Side-chain substitutions in a minibinder against a nuclear transport factor 2 family protein

Our target is a nuclear transport factor 2 family protein from Bacteroidota: MNTTVEQILMHHLIAFGDNNLDEILKDYTPESVIMTPNGTVKGLTEIQGFFEDFFEAIPTGSAFSMQQKIIEGNVAYIAWASKSNSVEIPMGTDTFVFEGDKIQYHTVADYRL

We start from this 71-residue minibinder: QNFTEKEERYIREFLEYFGPVAREAKEKSRDELIRFLNALRRFAEEFKGEDERYYLALKRVRELLVEKFLN

Predicted starting complex, target first:
């Protein structure tokens, strides 16, 4: 049976909320690129470092609110907010472009108070 | 429980995808399985009052995975 964009997105968000790096990396390939306001992050090693930094800011158990989820074909968009003991993020957005059952391109930006 | 056709589709699709994930976690350890099931529960709760279809489907999926792998 075929994996859907929605299934992959839910897996990714569950793994992120649990700070489960191993499961997160299963959604990427060595060719995957994350694009941020601070530049690009390409390849599994660099993507691992990107998420390790996020987990320091938003550890498991942090408040998380999904504000928007849109899926159009092979593209998913989310808008969210989060708050931890160390940071408050009133707005974050991500766009995911899937190829097969993997994230090929991922844009992300957030605003931290 | 009465689920709509869309909720039934979500349950089927999410169970199909997350069943193997839960099995893999159990093969590592009982603690890893419990960690995944807790992550699923926390994620489902974020839809309560926001998107009841996702909430109900994910909650049901977790119940089925608990029955299959933990009990």
């Amino acid at each position: 049976m075929n994996t859907t964009v929605e299934q992959i997105l839910m897996h990714h968000l569950i793994a992120f909320g649990d700070n489960n790096l191993d499961e997160i990396l299963k959604d990427y390939t060595p060719e995957s690129v994350i694009m941020t306001p601070n530049g690009t992050v390409k390849g599994l090693t660099e993507i691992q470092g990107f998420f390790e930094d996020f987990f320091e800011a938003i550890p498991t158990g942090s408040a998380f609110s999904m504000q928007q989820k849109i899926i159009e074909g092979n593209v998913a968009y989310i808008a969210w907010a989060s708050k931890s003991n160390s940071v408050e993020i009133p707005m974050g957005t991500d766009t995911f472009v899937f190829e097969g059952d993997k994230i090929q391109y991922h844009t992300v930006a957030d605003y931290r108070l | 429980q009465n689920f709509t056709e869309k909720e039934e589709r979500y349950i089927r699709e999410f169970l199909e995808y997350f069943g193997p994930v839960a099995r893999e976690a159990k093969e590592k350890s009982r603690d890893e399985l419990i960690r995944f099931l807790n992550a699923l529960r926390r994620f489902a709760e974020e839809f309560k009052g926001e998107d009841e279809r996702y909430y109900l489907a994910l909650k049901r999926v977790r119940e089925l995975l608990v029955e299959k792998f933990l009990n």

The site on the target has a helical part, where hydrophobic M10, L13 and I14 lie among polar E6, Q7, H11, D18, E23 and K26, and a strand running from F64 to K69. The binder's first helix lays F14, Y17 and F18 against the helical part. Its second helix reaches from target D18 to target F64, and its third brings Y54 up to target E6 and K69.

Every structure and outcome here comes from computation, and none from a laboratory measurement.

1. We begin with A39I, in the second helix, where the alanine rests against target D18. For binding to the target, A39I is predicted to be harmful. The binder can no longer be placed with confidence, so we have no new contacts to read. A branched, greasy side chain may fit poorly so close to an aspartate.

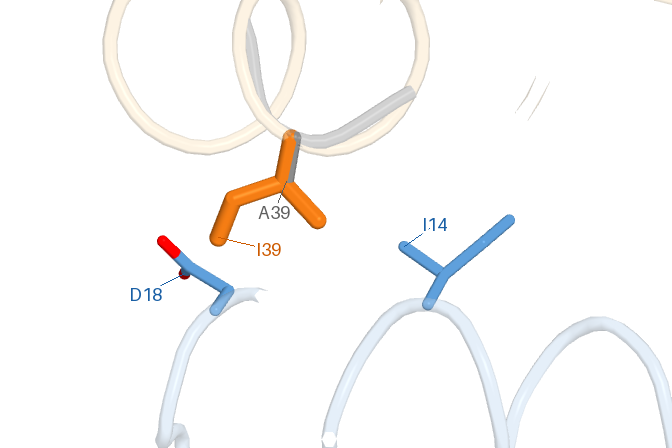
A39I laid onto the earlier pose near target I14 and D18, with the old side chain in gray, the new one in orange and target residues in blue. In every panel, a dashed line is a polar contact in that particular model; the description keeps to bonds found in a majority of the models.

2. Next comes Y17N+V21H+R42N. In the first helix, Y17 lies against target T3, Q7 and H11, and V21 grazes target H11 and E23; in the second, R42 forms a salt bridge with target D18. Carrying these substitutions, the design is predicted to be a weaker binder than the start. No reliable pose emerges. Losing the aromatic ring or the charge pair could be responsible, but we cannot separate the changes.

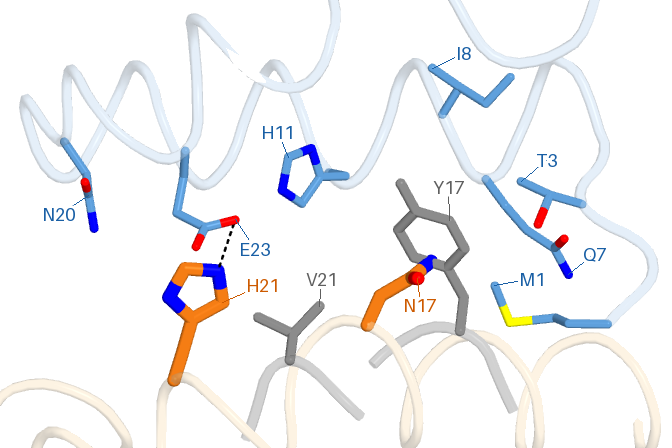
Y17N and V21H, with target residues including T3, Q7, H11 and E23.

3. F43I changes a second-helix phenylalanine that sits on target M10, L13 and I14. Taken alone, this variant is expected to bind far more tightly than the start, and it becomes the best design so far. The isoleucine keeps target L13 and I14. Binder F36 and L40 now reach target I14, and binder E46 hydrogen-bonds to the backbone of target M66, although binder R42 loses its salt bridge and binder Y54 its hydrogen bond to target K69. The smaller hydrophobic residue probably lets the whole helix settle closer.

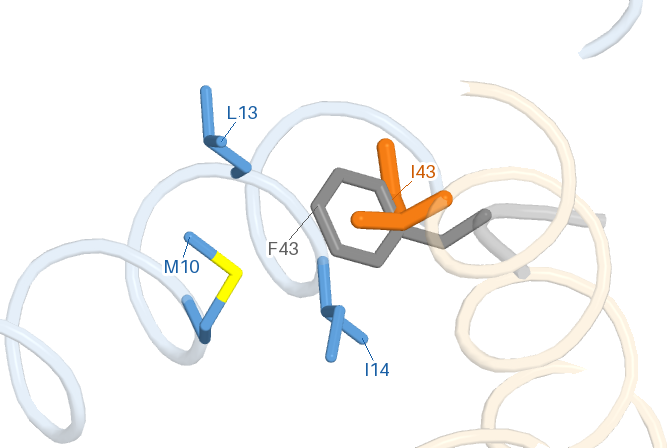
F43I with target M10, L13 and I14.

4. With I43 carried forward, E46K reverses a charge in the second helix. The glutamate lies along target F64, S65 and M66 and bonds to the M66 backbone. The computed effect on binding is harmful. The lysine touches only target F64, bonding to its backbone instead. Binder R42 regains its salt bridge, but gains elsewhere apparently fail to offset the reduced hold on the strand.

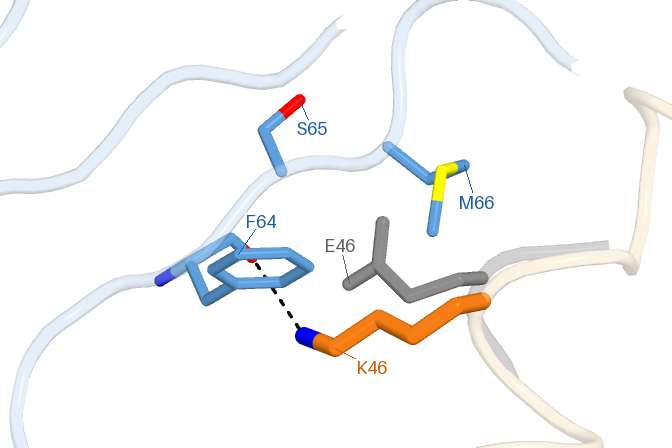
E46K with target F64, S65 and M66.

5. E24L replaces a first-helix glutamate that pairs with target K26 but also sits near the like charge of target E23. With leucine, the design is modelled as a weaker binder than the best design so far. The new side chain only brushes target K26, and binder E46 stops packing against target M66. The salt bridge seems to be worth more than relief from the repulsion.

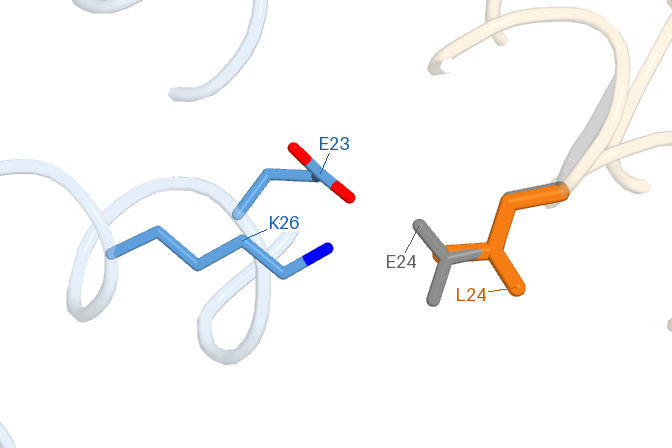
E24L with target E23 and K26.

6. Now consider F18N, at a first-helix ring that covers target M10, H11 and I14. On its own, this variant is predicted to bind far less tightly than the best design so far, and its position on the target becomes uncertain. A polar amide is presumably a poor partner for methionine and isoleucine, since burying it costs hydrogen bonds to water.

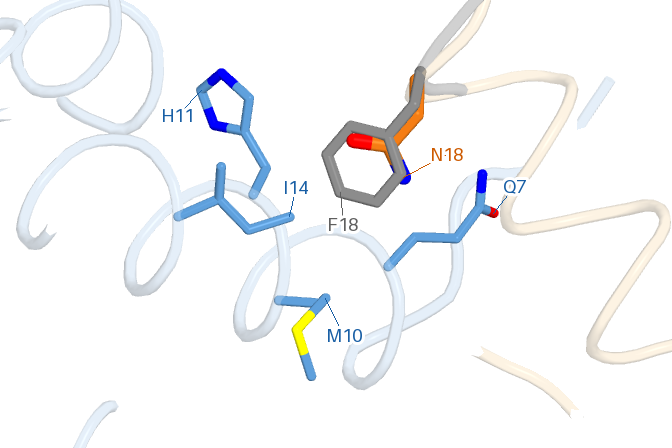
F18N with target Q7, M10, H11 and I14.

7. D51E lengthens an acid in the loop after the second helix, where the aspartate forms a salt bridge with target K69. For binding, the substitution is expected to be harmful. The glutamate still touches that lysine, but the salt bridge is gone. The extra methylene probably carries the charge out of position.

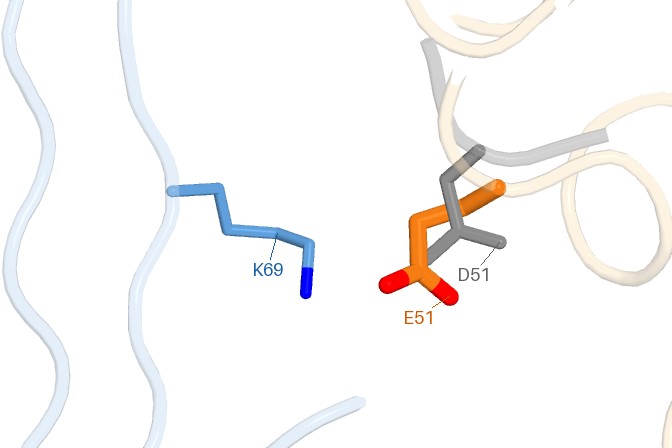
D51E with target K69.

8. R35P alters a second-helix arginine that pairs with target D18. Carrying it, the design is predicted to be a far weaker binder than the best design so far, with no dependable pose. Proline removes the charge and, lacking a backbone amide hydrogen, tends to disrupt helices. Either effect could account for the loss.

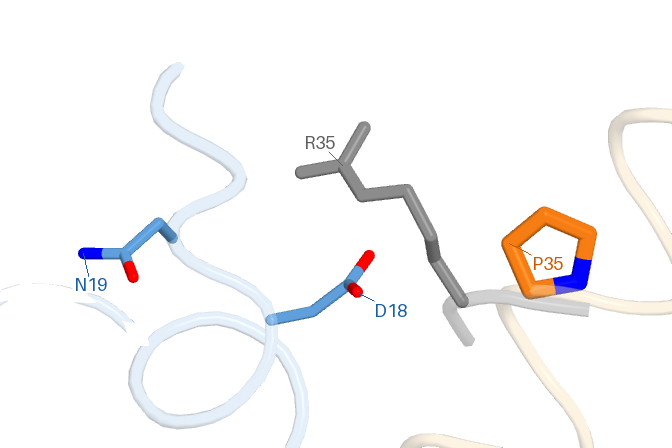
R35P with target D18 and N19.

9. R9M+Y17H+E46Y spans the first two helices. R9 touches target M1, Y17 lies on target Q7 and H11, and E46 follows the target strand from F64 to M66. Taken together, these substitutions give a variant expected to bind far less tightly than the best design so far. Its placement is too uncertain to show contacts. Tyrosine might crowd the strand, but the first-helix changes could matter just as much.

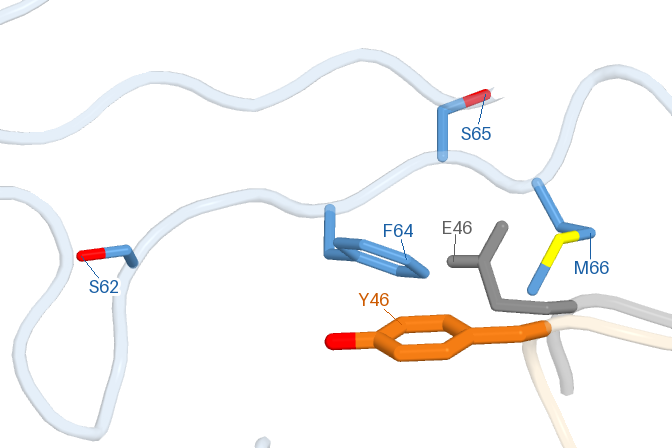
E46Y with target S62, F64, S65 and M66.

10. V21K puts a lysine in the first helix, where valine only skims target H11 and E23. The predicted effect on binding is unfavorable. Yet the lysine packs against target H11 and forms a salt bridge with target E23. Among the shifts elsewhere, binder F36 leaves target I14 and binder E46 loses its packing against target M66. Those losses may outweigh the gains, though the contacts give no clear answer.

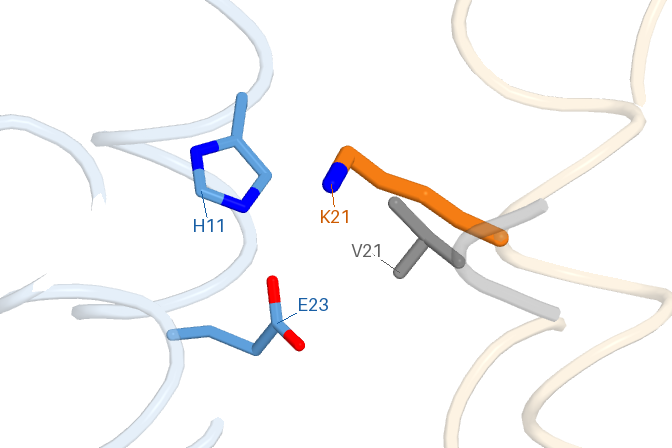
V21K with target H11 and E23.

11. In F18L+A39K+E46S, the old phenylalanine covers target M10, H11 and I14, the alanine meets target I14 and D18, and the glutamate runs along target F64 to M66. With all three substitutions, the design is computed to be a much weaker binder than the best design so far. There is no trustworthy pose to inspect. Lysine may be too large for position 39, as isoleucine may have been, but this design does not isolate it.

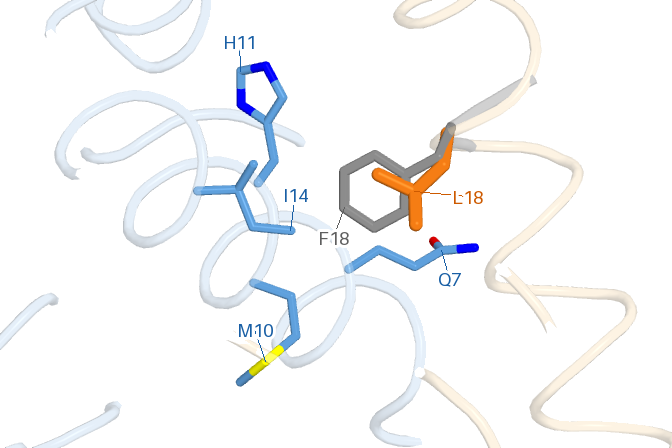
F18L laid onto the earlier pose, with target Q7, M10, H11 and I14.

12. Now take E46S by itself, replacing the glutamate that lies on target F64, S65 and M66. This variant is predicted to bind far more tightly than the best design so far, and takes its place. The serine touches target F64 and S65, and its own backbone hydrogen-bonds to the backbone of target M66. Binder R42 gains target T60 and G61, and binder I43 reaches target F64. A short side chain probably lets the two backbones approach. The previous design's loss therefore points to F18L, A39K or their combination.

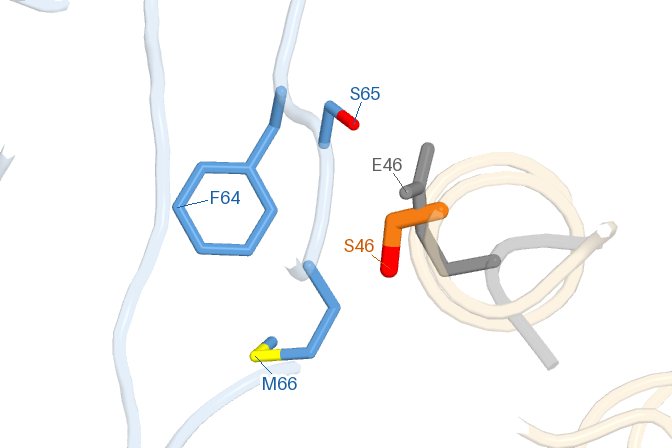
E46S with target F64, S65 and M66.

13. Building on F43I+E46S, L40F enlarges a second-helix leucine that touches target I14. For binding to the target, L40F is predicted to be inconsequential, and it is not kept. Phenylalanine meets the same isoleucine, while contacts elsewhere are both gained and lost. Either hydrophobic side chain seems able to do this job.

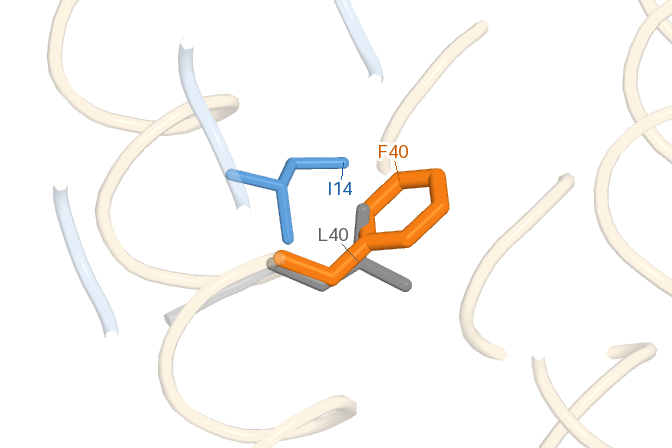
L40F with target I14.

14. E50Y sits at the end of the second helix, where glutamate rests on target M66 and Q67. Carrying it, the design is expected to bind much like the best design so far, which stays in place. The tyrosine keeps those neighbors and adds hydrogen bonds to target Q68 and the backbone of target K69. However, binder D51 loses its salt bridge to that lysine and binder F47 leaves target L13, so the changes may cancel.

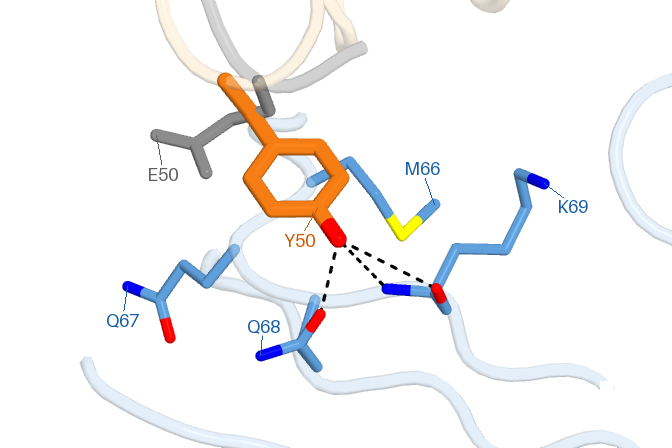
E50Y with target M66, Q67, Q68 and K69.

15. Y10F+L40F+E50Y joins those two substitutions to one in the first helix. Y10 scarcely reaches target E6, L40 touches target I14, and E50 touches target M66 and Q67. As a whole, the variant is predicted to bind more tightly than the best design so far, and all three substitutions go forward. F10 remains at the margin, F40 stays on target I14, and Y50 bonds to the strand as before. The contact changes match those of E50Y alone, so they do not explain the gain, which could come from Y10F or from the combination.

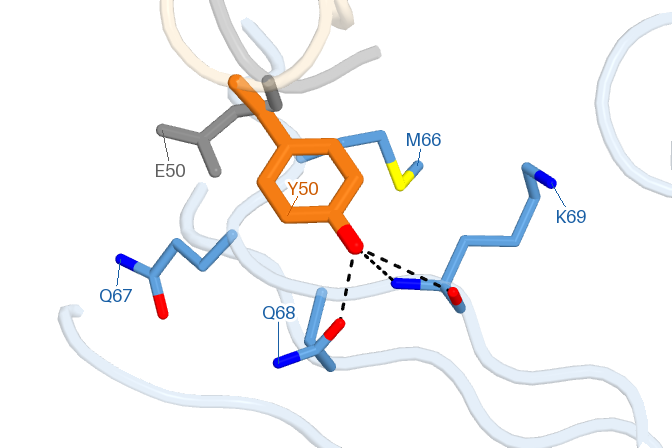
E50Y within the combined design, with target M66, Q67, Q68 and K69.

16. F18V returns us to the first-helix ring over target M10, H11 and I14. Its computed effect on binding is negligible, and phenylalanine stays. Valine makes no lasting contact with the target, but binder F14 now reaches target I14, perhaps filling in. The contrast with asparagine suggests that nonpolar character matters more than size, although the two are tested in different backgrounds.

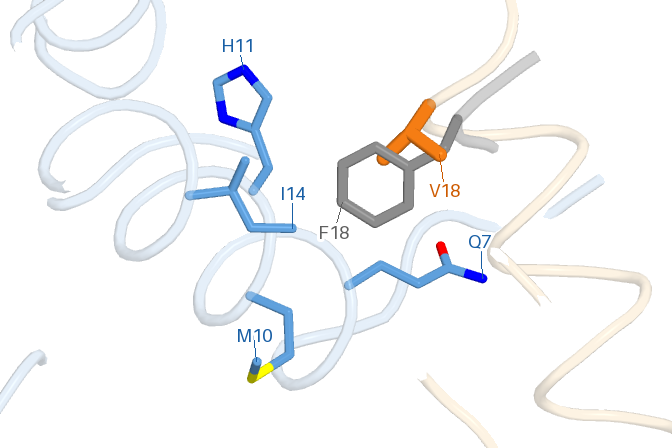
F18V with target Q7, M10, H11 and I14.

17. F18S+E24Y+S46H replaces that same ring, the glutamate paired with target K26, and the serine lying against target F64 and bonded to target M66. With these substitutions, the design is predicted to be a far weaker binder than the best design so far. The binder shifts on the target, and none of the new residues holds a consistent contact. Lost hydrophobic cover, a lost salt bridge and crowding at the strand are all plausible causes.

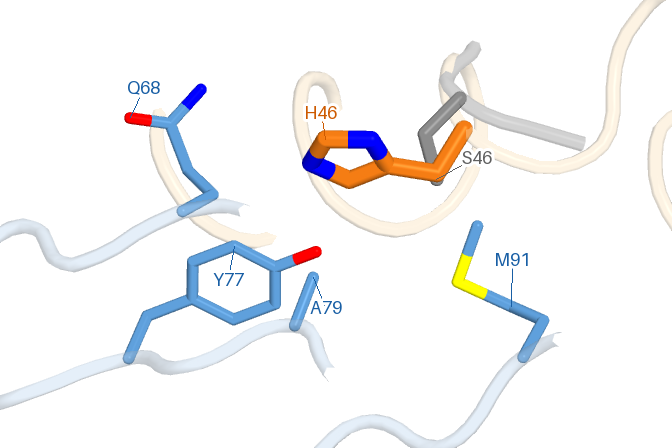
S46H, with the old binder laid onto the new pose, near target Q68, Y77, A79 and M91.

18. F40M exchanges the second-helix ring on target I14 for a flexible chain. Taken alone, the variant is expected to bind about as tightly as the best design so far, so F40 remains. Methionine keeps the contact, and binder A39 also meets target I14. This position appears to accept several hydrophobic shapes.

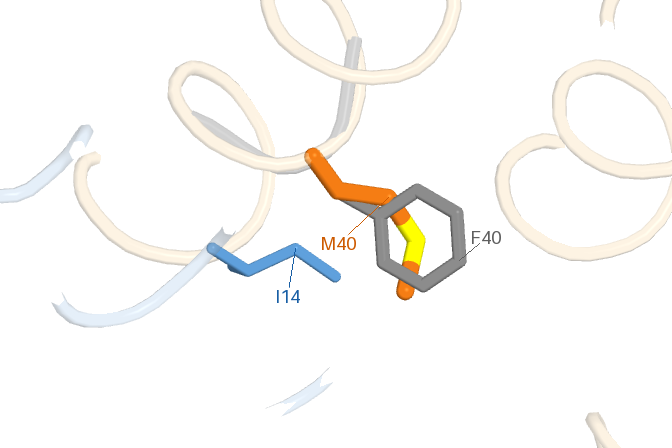
F40M with target I14.

The best design overall carries Y10F+L40F+F43I+E46S+E50Y. Its interface is modelled with confidence, and it is predicted to bind far better than the start. Here is its sequence: QNFTEKEERFIREFLEYFGPVAREAKEKSRDELIRFLNAFRRIAESFKGYDERYYLALKRVRELLVEKFLN

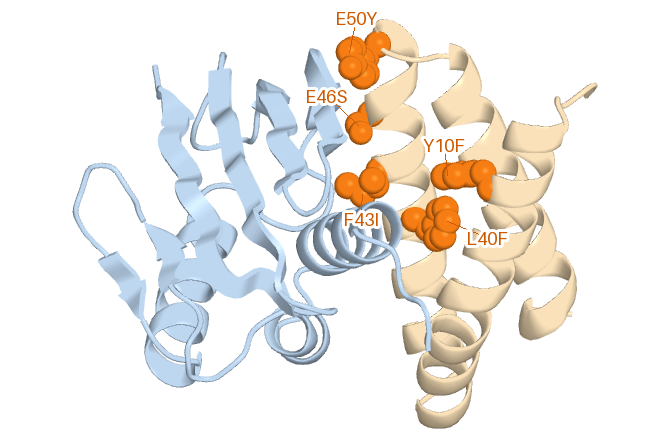
The whole final complex, with the target in pale blue, the binder in pale orange and the side chains that differ from the start as orange spheres.

So what does this target want? The predictions favor well-fitted hydrophobic cover over target M10, L13 and I14, together with a close approach to the strand at target M66. The largest gains come from smaller binder side chains: isoleucine at 43, and serine at 46, where the backbones bond directly. Binder position 40 accepts leucine, phenylalanine or methionine, and position 18 takes phenylalanine or, in the final background, valine. Binder F14, Y17, F47 and Y54 also line the interface, though none is varied alone, and F10, F40 and Y50 show a benefit only as a set.

Around this core, the predictions favor binder R35 opposite target D18, binder E24 opposite target K26, and alanine over isoleucine at binder position 39. In the binder, they argue against a polar residue at 18, proline at 35, lysine at 21 or 46, and a longer acid at 51. They also suggest judging each substitution across the whole interface, because a new salt bridge or hydrogen bond can come with lost packing elsewhere.